Side-chain swaps in a nanobody directed at an actinomycete helix-turn-helix protein

The target is a helix-turn-helix protein from Actinomycetes, or possibly one domain of it: MKLTDLKTSDQIVAERRRKDPEFREAWDRLAIAREIAVQVVRYRTDNDLSQRDLAERVGLKQPAVARLENAEIQPTLDTLAKLTRATGLAFAIGVAGGAVHLLPSHVADAA

The starting binder is a 113-residue nanobody: DVQLQASGGGSVQAGGSLRLSCVASQNTESLNYMGWYRQVPGSQRERVALIYNSYIEYAGSVEGRFTISRDNAKNSIYLQMNNLKPEDSAVYYCRADDGDAYWGQGTQVTVSS

The predicted pose of the binder on its target:
């Protein structure tokens, strides 16, 4: 990987966010969804689980796990609770400036 | 069904560099998860780097020395390995995941002191 490739991808999203208010609102609304997706994918692949395996463990259907991993929807608090119960993951959520984000993992572990 | 081919392994002295490549049978932009793993005989495979959409993560033992990248025009991912150490010697595998895991053939990396 080249560092310029990462910067280029970030610049493309930033430019589109600047030029297209509808894209910006949709992208920003799903920030928490993208952050949760990373945690779910890391857990699933660390444990060598298929999406079907994870779905069974959590009590979801496989398409719901796929949507979580693709960050297509904001997860509900009930979904987050199911995830933490089944996987041992912990989430700490920060809400500020009209945005919702995951806080660092050490904050979640302390809670 | 994804077919992966990894290459670029070889022998190098400690402190040297290698660049691994992994070519996928389908557009890598549509594959959310790609990663590099390594294995020494008698041990479990360990993940050394992942790329998931724009998110990148490294194992602590390789952070700052290894860099994963993606080139969608070539349907490829890469692992640039710098400042190699003898403990980096292993068979390296690439992985794709679309809900199920797909593995490439291994490529041997040998680092002599």

The site is largely helical, with target A37, V38 and V41 forming a nonpolar patch among R42, R44, T45, E69 and N70. Binder Y33 in CDR1 and Y52 and Y55 in CDR2 initially cover this patch, while framework R47 and CDR3 make mostly polar contacts. Numbering is sequential along each chain and follows no antibody scheme. All structures and binding outcomes here come from computation, and none is measured. Each variant is built on and compared with the reference, the best design so far.

Variant 1, Y55→E + E57→Y + R95→N, ranks far lower than the start. It removes a hydrogen bond and a salt bridge to target R42, ring packing on V38, and the CDR3 arginine's links to target T45 and D48. No reliable pose emerges, and the swaps cannot be judged separately.

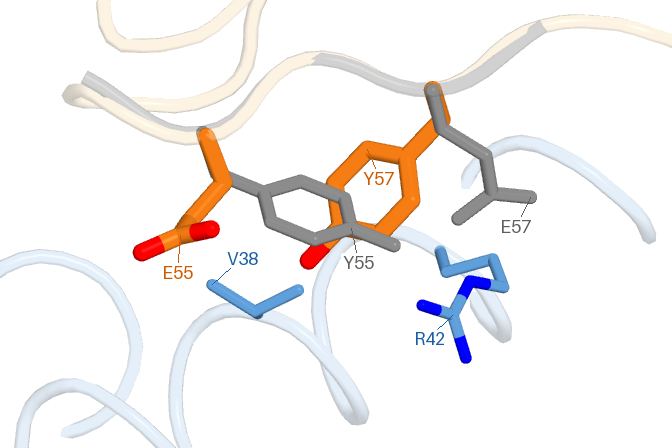
Y55→E + E57→Y on the reference pose, with old side chains gray, new ones orange and target V38 and R42 blue. Dashes in these pictures mark polar contacts in a single prediction; the discussion ignores those that don't recur across predictions.

With variant 2, Y52→F + E57→D + D98→S, predicted affinity decreases. Binder D57 keeps the salt bridge to target R42, and F52 lies against the two valines but lacks the hydroxyl to bond to the target's E69 backbone. The binder shifts, exchanging several other hydrogen bonds, and S98 makes no lasting contact.

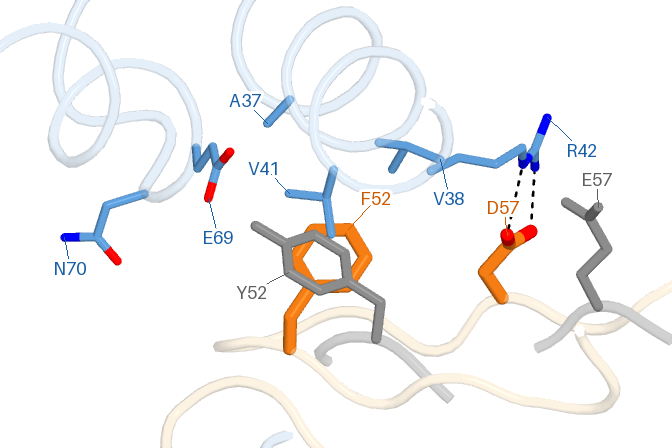
Y52→F + E57→D near target V38, V41, R42 and E69.

Variant 3, N32→Y + Y33→S + Y52→V, is predicted to be tolerated, ranking about level, and is not kept. Binder Y32 packs against target Q51, E69 and N70 and hydrogen-bonds to both amide residues. This may offset the reduced packing of the small S33 and the hydrogen bonds lost as the pose moves.

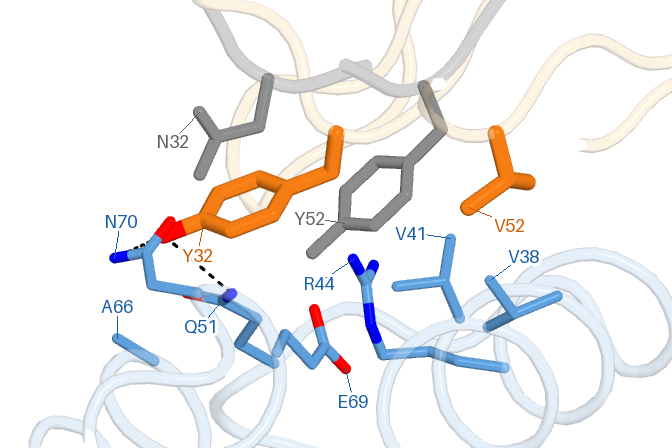
N32→Y + Y52→V with target V38, V41, Q51, E69 and N70.

Variant 4, R95→I, is computed to be strongly unfavorable. The arginine rests on target T45, bonds to its backbone and pairs with D48. Isoleucine can make neither polar interaction, which may be why the model finds no dependable placement.

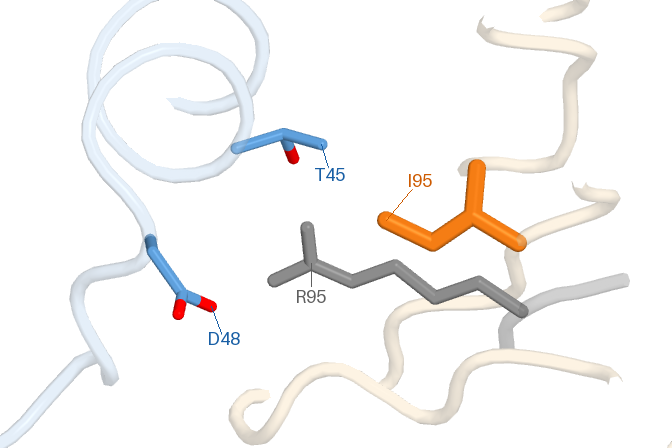
R95→I beside target T45 and D48.

Variant 5, Y55→N + R95→E + D100→T, comes out far behind in the prediction. Its pose is uncertain, but it removes the ring on target V38 and the acid paired with target R52, and reverses the charge that faced target D48.

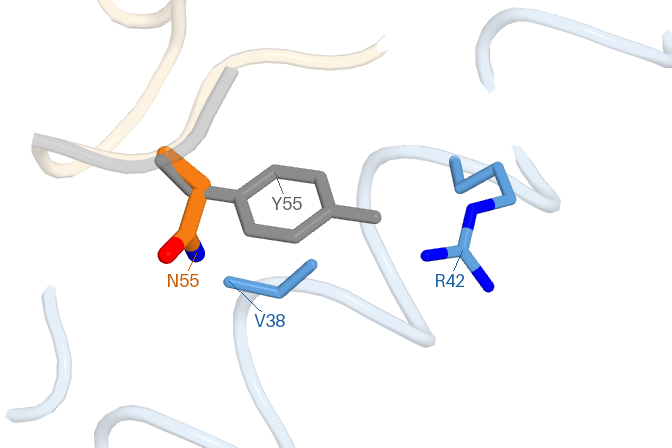
Y55→N on the reference pose, near target V38 and R42.

Variant 6, Y33→W + R95→K + D98→E, ranks much lower and has no trustworthy pose. Lysine keeps the charge at binder position 95 without arginine's hydrogen-bonding geometry, while tryptophan may crowd target V41 and T45. Any of the swaps could contribute.

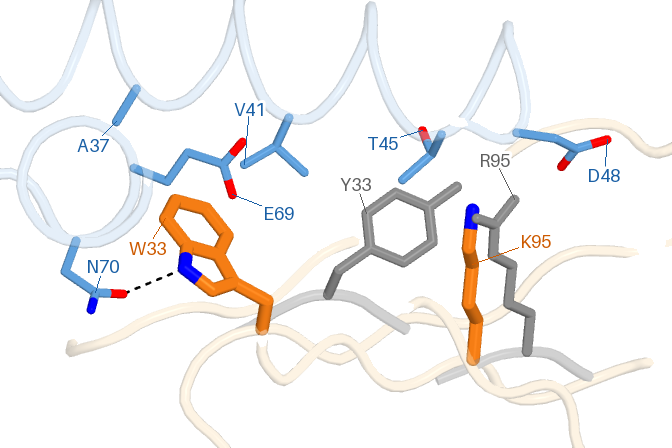
Y33→W + R95→K with target V41, T45 and D48.

With variant 7, Y33→F + Y52→F + E57→I, predicted affinity increases, and it becomes the reference. Binder I57 trades the salt bridge to target R42 for packing on V38 and V41, while F33 rests on target T45 and F52 on V41. In the shifted pose, binder R95 loses its bond to the T45 backbone, and Y55 bonds to the backbone of target E69 instead of R42. Better nonpolar coverage of the valines is a plausible cause, although no swap is isolated.

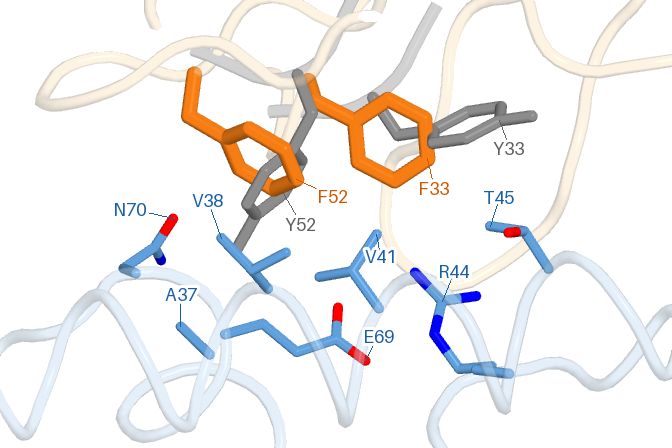
Y52→F + Y33→F near target V38, V41, T45 and E69.

Variant 8, F33→H, is predicted to be very damaging. Histidine contacts target V41 and hydrogen-bonds to R44 and E69, but the binder moves, and its Y55 loses target A37 and the E69 backbone. The new polar bonds apparently do not repay the disturbance to CDR2.

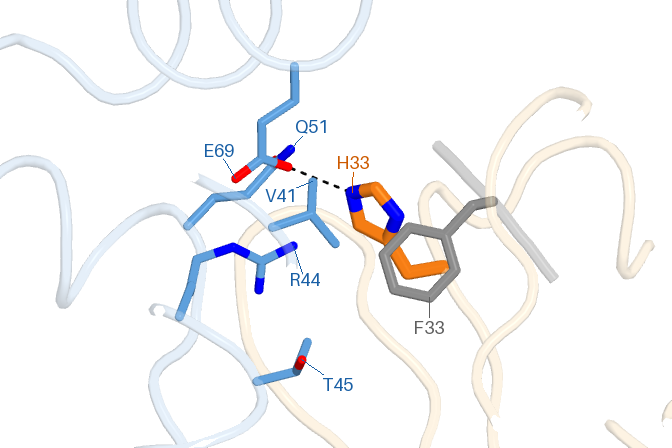
F33→H among target V41, R44, T45 and E69.

Variant 9, G99→D, ranks far lower, with no convincing placement. This CDR3 glycine bonds backbone to backbone with target Q51, a close approach that a side chain may obstruct.

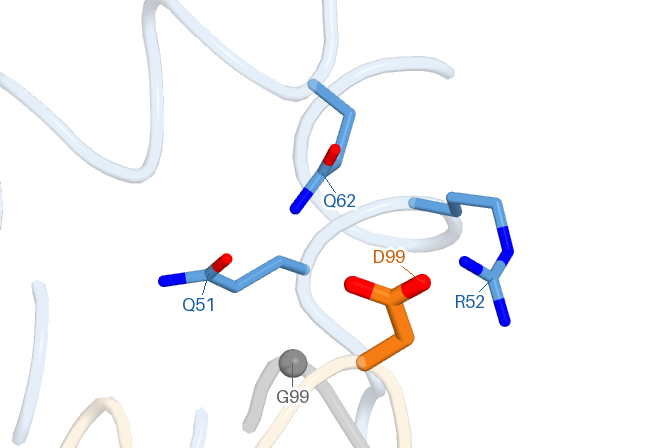
G99→D on the reference pose, beside target Q51, R52 and Q62.

For variant 10, F52→L + I57→F + D100→E, predicted affinity decreases sharply. Both CDR2 positions lose their packing on the target valines. Binder E100 gains a salt bridge to target R52, which seems insufficient compensation.

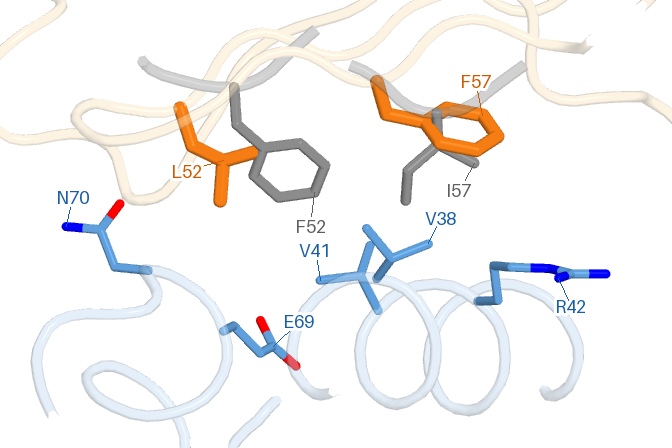
F52→L + I57→F near target V38, V41 and E69.

Variant 11, L50→Y, comes out behind in the prediction. The CDR2 leucine only grazes target V41, and the larger tyrosine makes little contact itself. The pose moves and binder R47 loses contacts with target R42 and T45, perhaps outweighing added packing by F33 and F52.

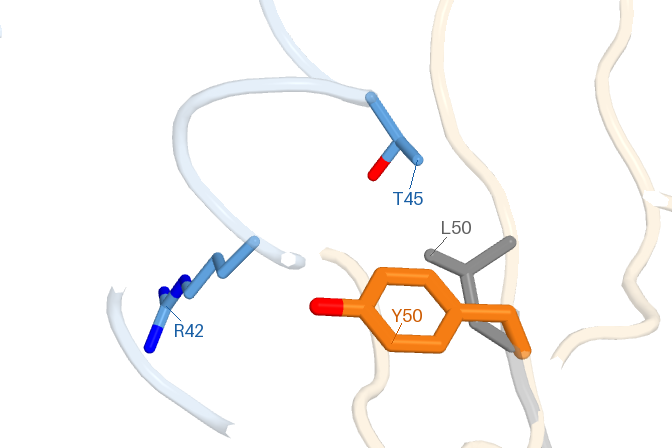
L50→Y near target R42 and T45, with the reference binder laid onto the new pose.

Variant 12, F33→Y + I56→N + G99→W, is computed to be highly unfavorable and cannot be placed reliably. It restores a hydroxyl near target T45, removes the isoleucine on target D10 and adds bulk beside target Q51. The result fits a need for binder G99 without isolating it.

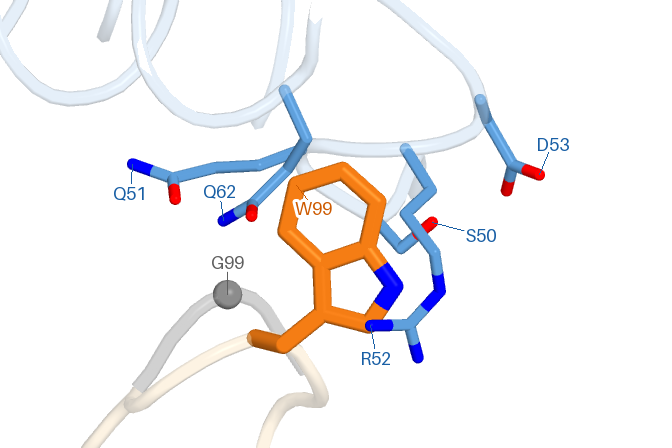
G99→W on the reference pose, near target S50, Q51 and R52.

Variant 13, F52→E, is predicted to be advantageous and becomes the reference. Glutamate gives up packing on target V41 and only brushes E69 and N70. Binder F33 now reaches V41, while S54 gains packing on target R34 and Y55 on E69. The glutamate's own contacts do not explain the gain, which may come from its neighbors settling more closely.

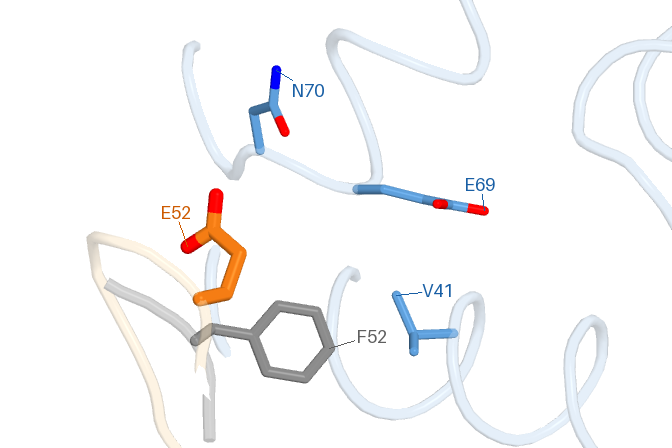
F52→E beside target V41, E69 and N70.

Variant 14, F33→L, ranks much lower. Leucine keeps contact with target V41 but loses T45, suggesting that a nonpolar side chain needs the ring's breadth to span both.

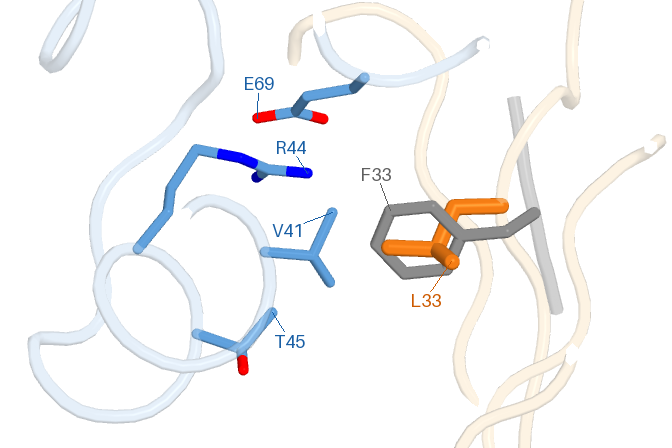
F33→L with target V41, R44, T45 and E69.

With variant 15, L50→I + I56→R + D97→N, predicted affinity decreases greatly, and the pose is unresolved. Binder L50 and I56 make only marginal contacts, whereas D97 forms a salt bridge with target R44. Losing that charge is a plausible but unisolated cause.

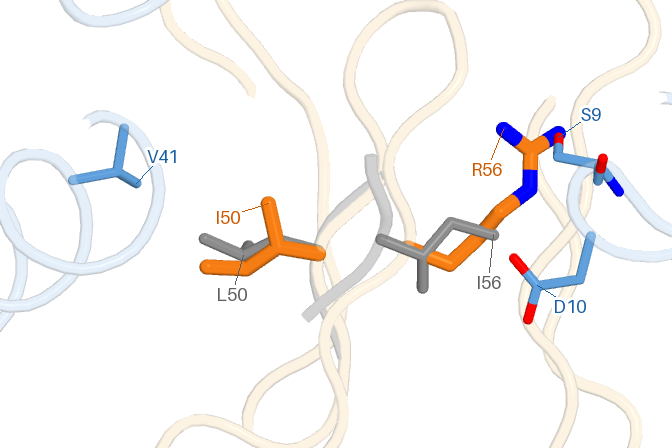
I56→R + L50→I on the reference pose, near target S9, D10 and V41.

Variant 16, F33→G + Y55→S + R95→W, is predicted to be severely damaging, with no credible pose. It strips away the rings covering target R34, A37, V38, V41 and E69 and replaces the arginine on target T45, probably dismantling the center of the interface.

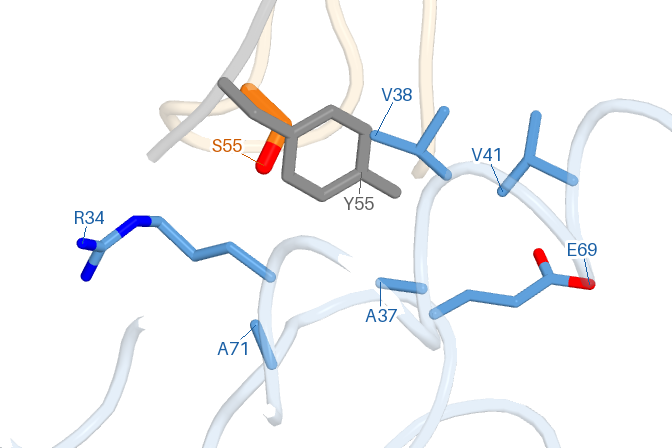
Y55→S on the reference pose, with target R34, A37, V38 and E69.

Variant 17, S54→L, comes out far behind in the prediction. The CDR2 serine fits against target W27 and R34. Leucine may be too large for that space, though there is no reliable pose to confirm a clash.

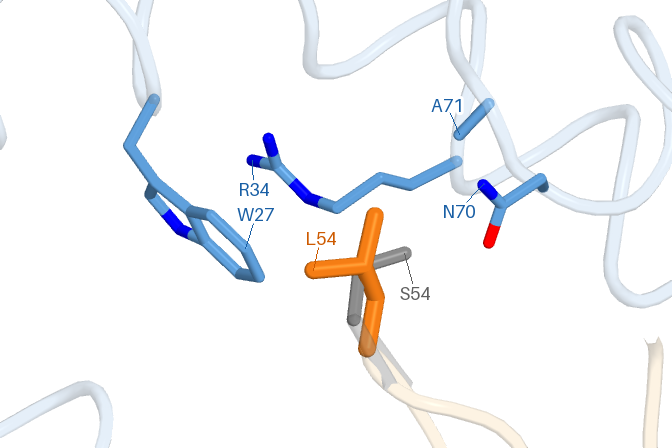
S54→L beside target W27, R34, N70 and A71.

Variant 18, F33→Y + L50→T + Y55→A, ranks far lower, and its placement is uncertain. Alanine cannot reproduce the broad packing of binder Y55 or its bond to the target's E69 backbone. The hydroxyls added near target V41 may also contribute.

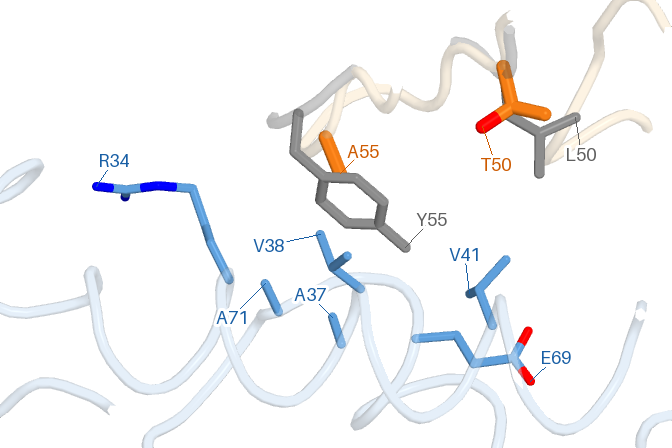
Y55→A + L50→T on the reference pose, near target R34, A37, V38, V41 and E69.

Variant 19, L50→M + I51→L + D100→S, is computed to be unfavorable. Binder M50 gains packing on target T45, while L51 and S100 remain at the fringe of the interface. These contacts do not explain the decline.

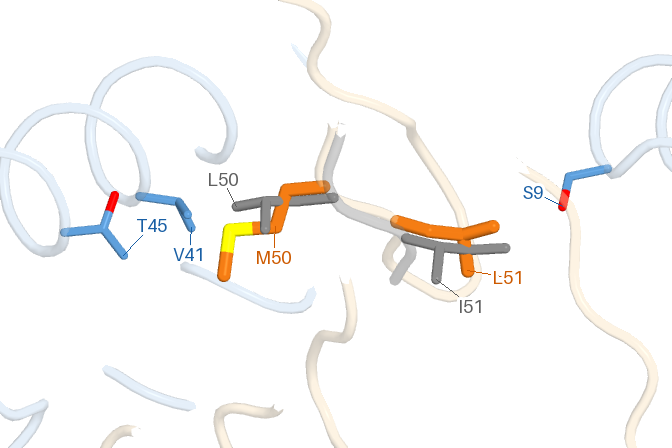
L50→M + I51→L with target S9, V41 and T45.

The best design is variant 13, which carries Y33→F + Y52→E + E57→I relative to the start, ranks far above it and has a confidently predicted interface: DVQLQASGGGSVQAGGSLRLSCVASQNTESLNFMGWYRQVPGSQRERVALIENSYIIYAGSVEGRFTISRDNAKNSIYLQMNNLKPEDSAVYYCRADDGDAYWGQGTQVTVSS

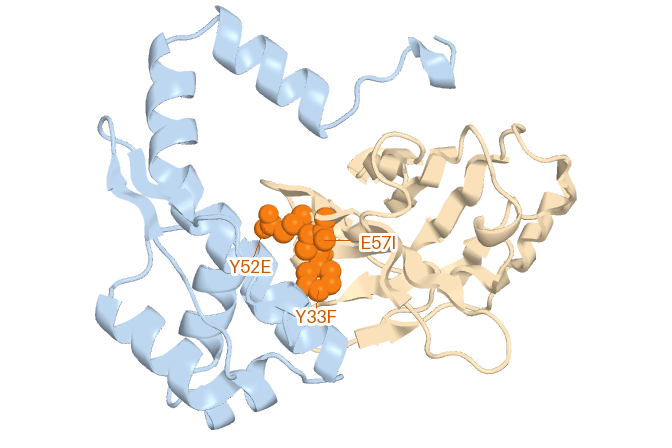
The final complex, with the target pale blue, the binder pale orange and the side chains from Y33→F + Y52→E + E57→I as orange spheres.

The predictions favor a binder that covers the target's A37, V38 and V41 patch with well-fitted nonpolar surface. That means phenylalanine at binder position 33, spanning target V41 and T45; tyrosine at 55, packing broadly and bonding to the E69 backbone; and isoleucine at 57, against the valines. The evidence for 55 and 57 comes only from combined swaps. In this setting, position 52 does better with glutamate than phenylalanine.

Around that center, the favored binder keeps small residues at S54 and G99, R95 against target T45, and D97 paired with target R44. Framework R47, never varied, pairs with target D46. The predictions argue against histidine or leucine at 33, added bulk at 50, 54 or 99, and replacing Y55 or R95. They also caution against gaining a hydrogen bond or salt bridge at the expense of the central packing.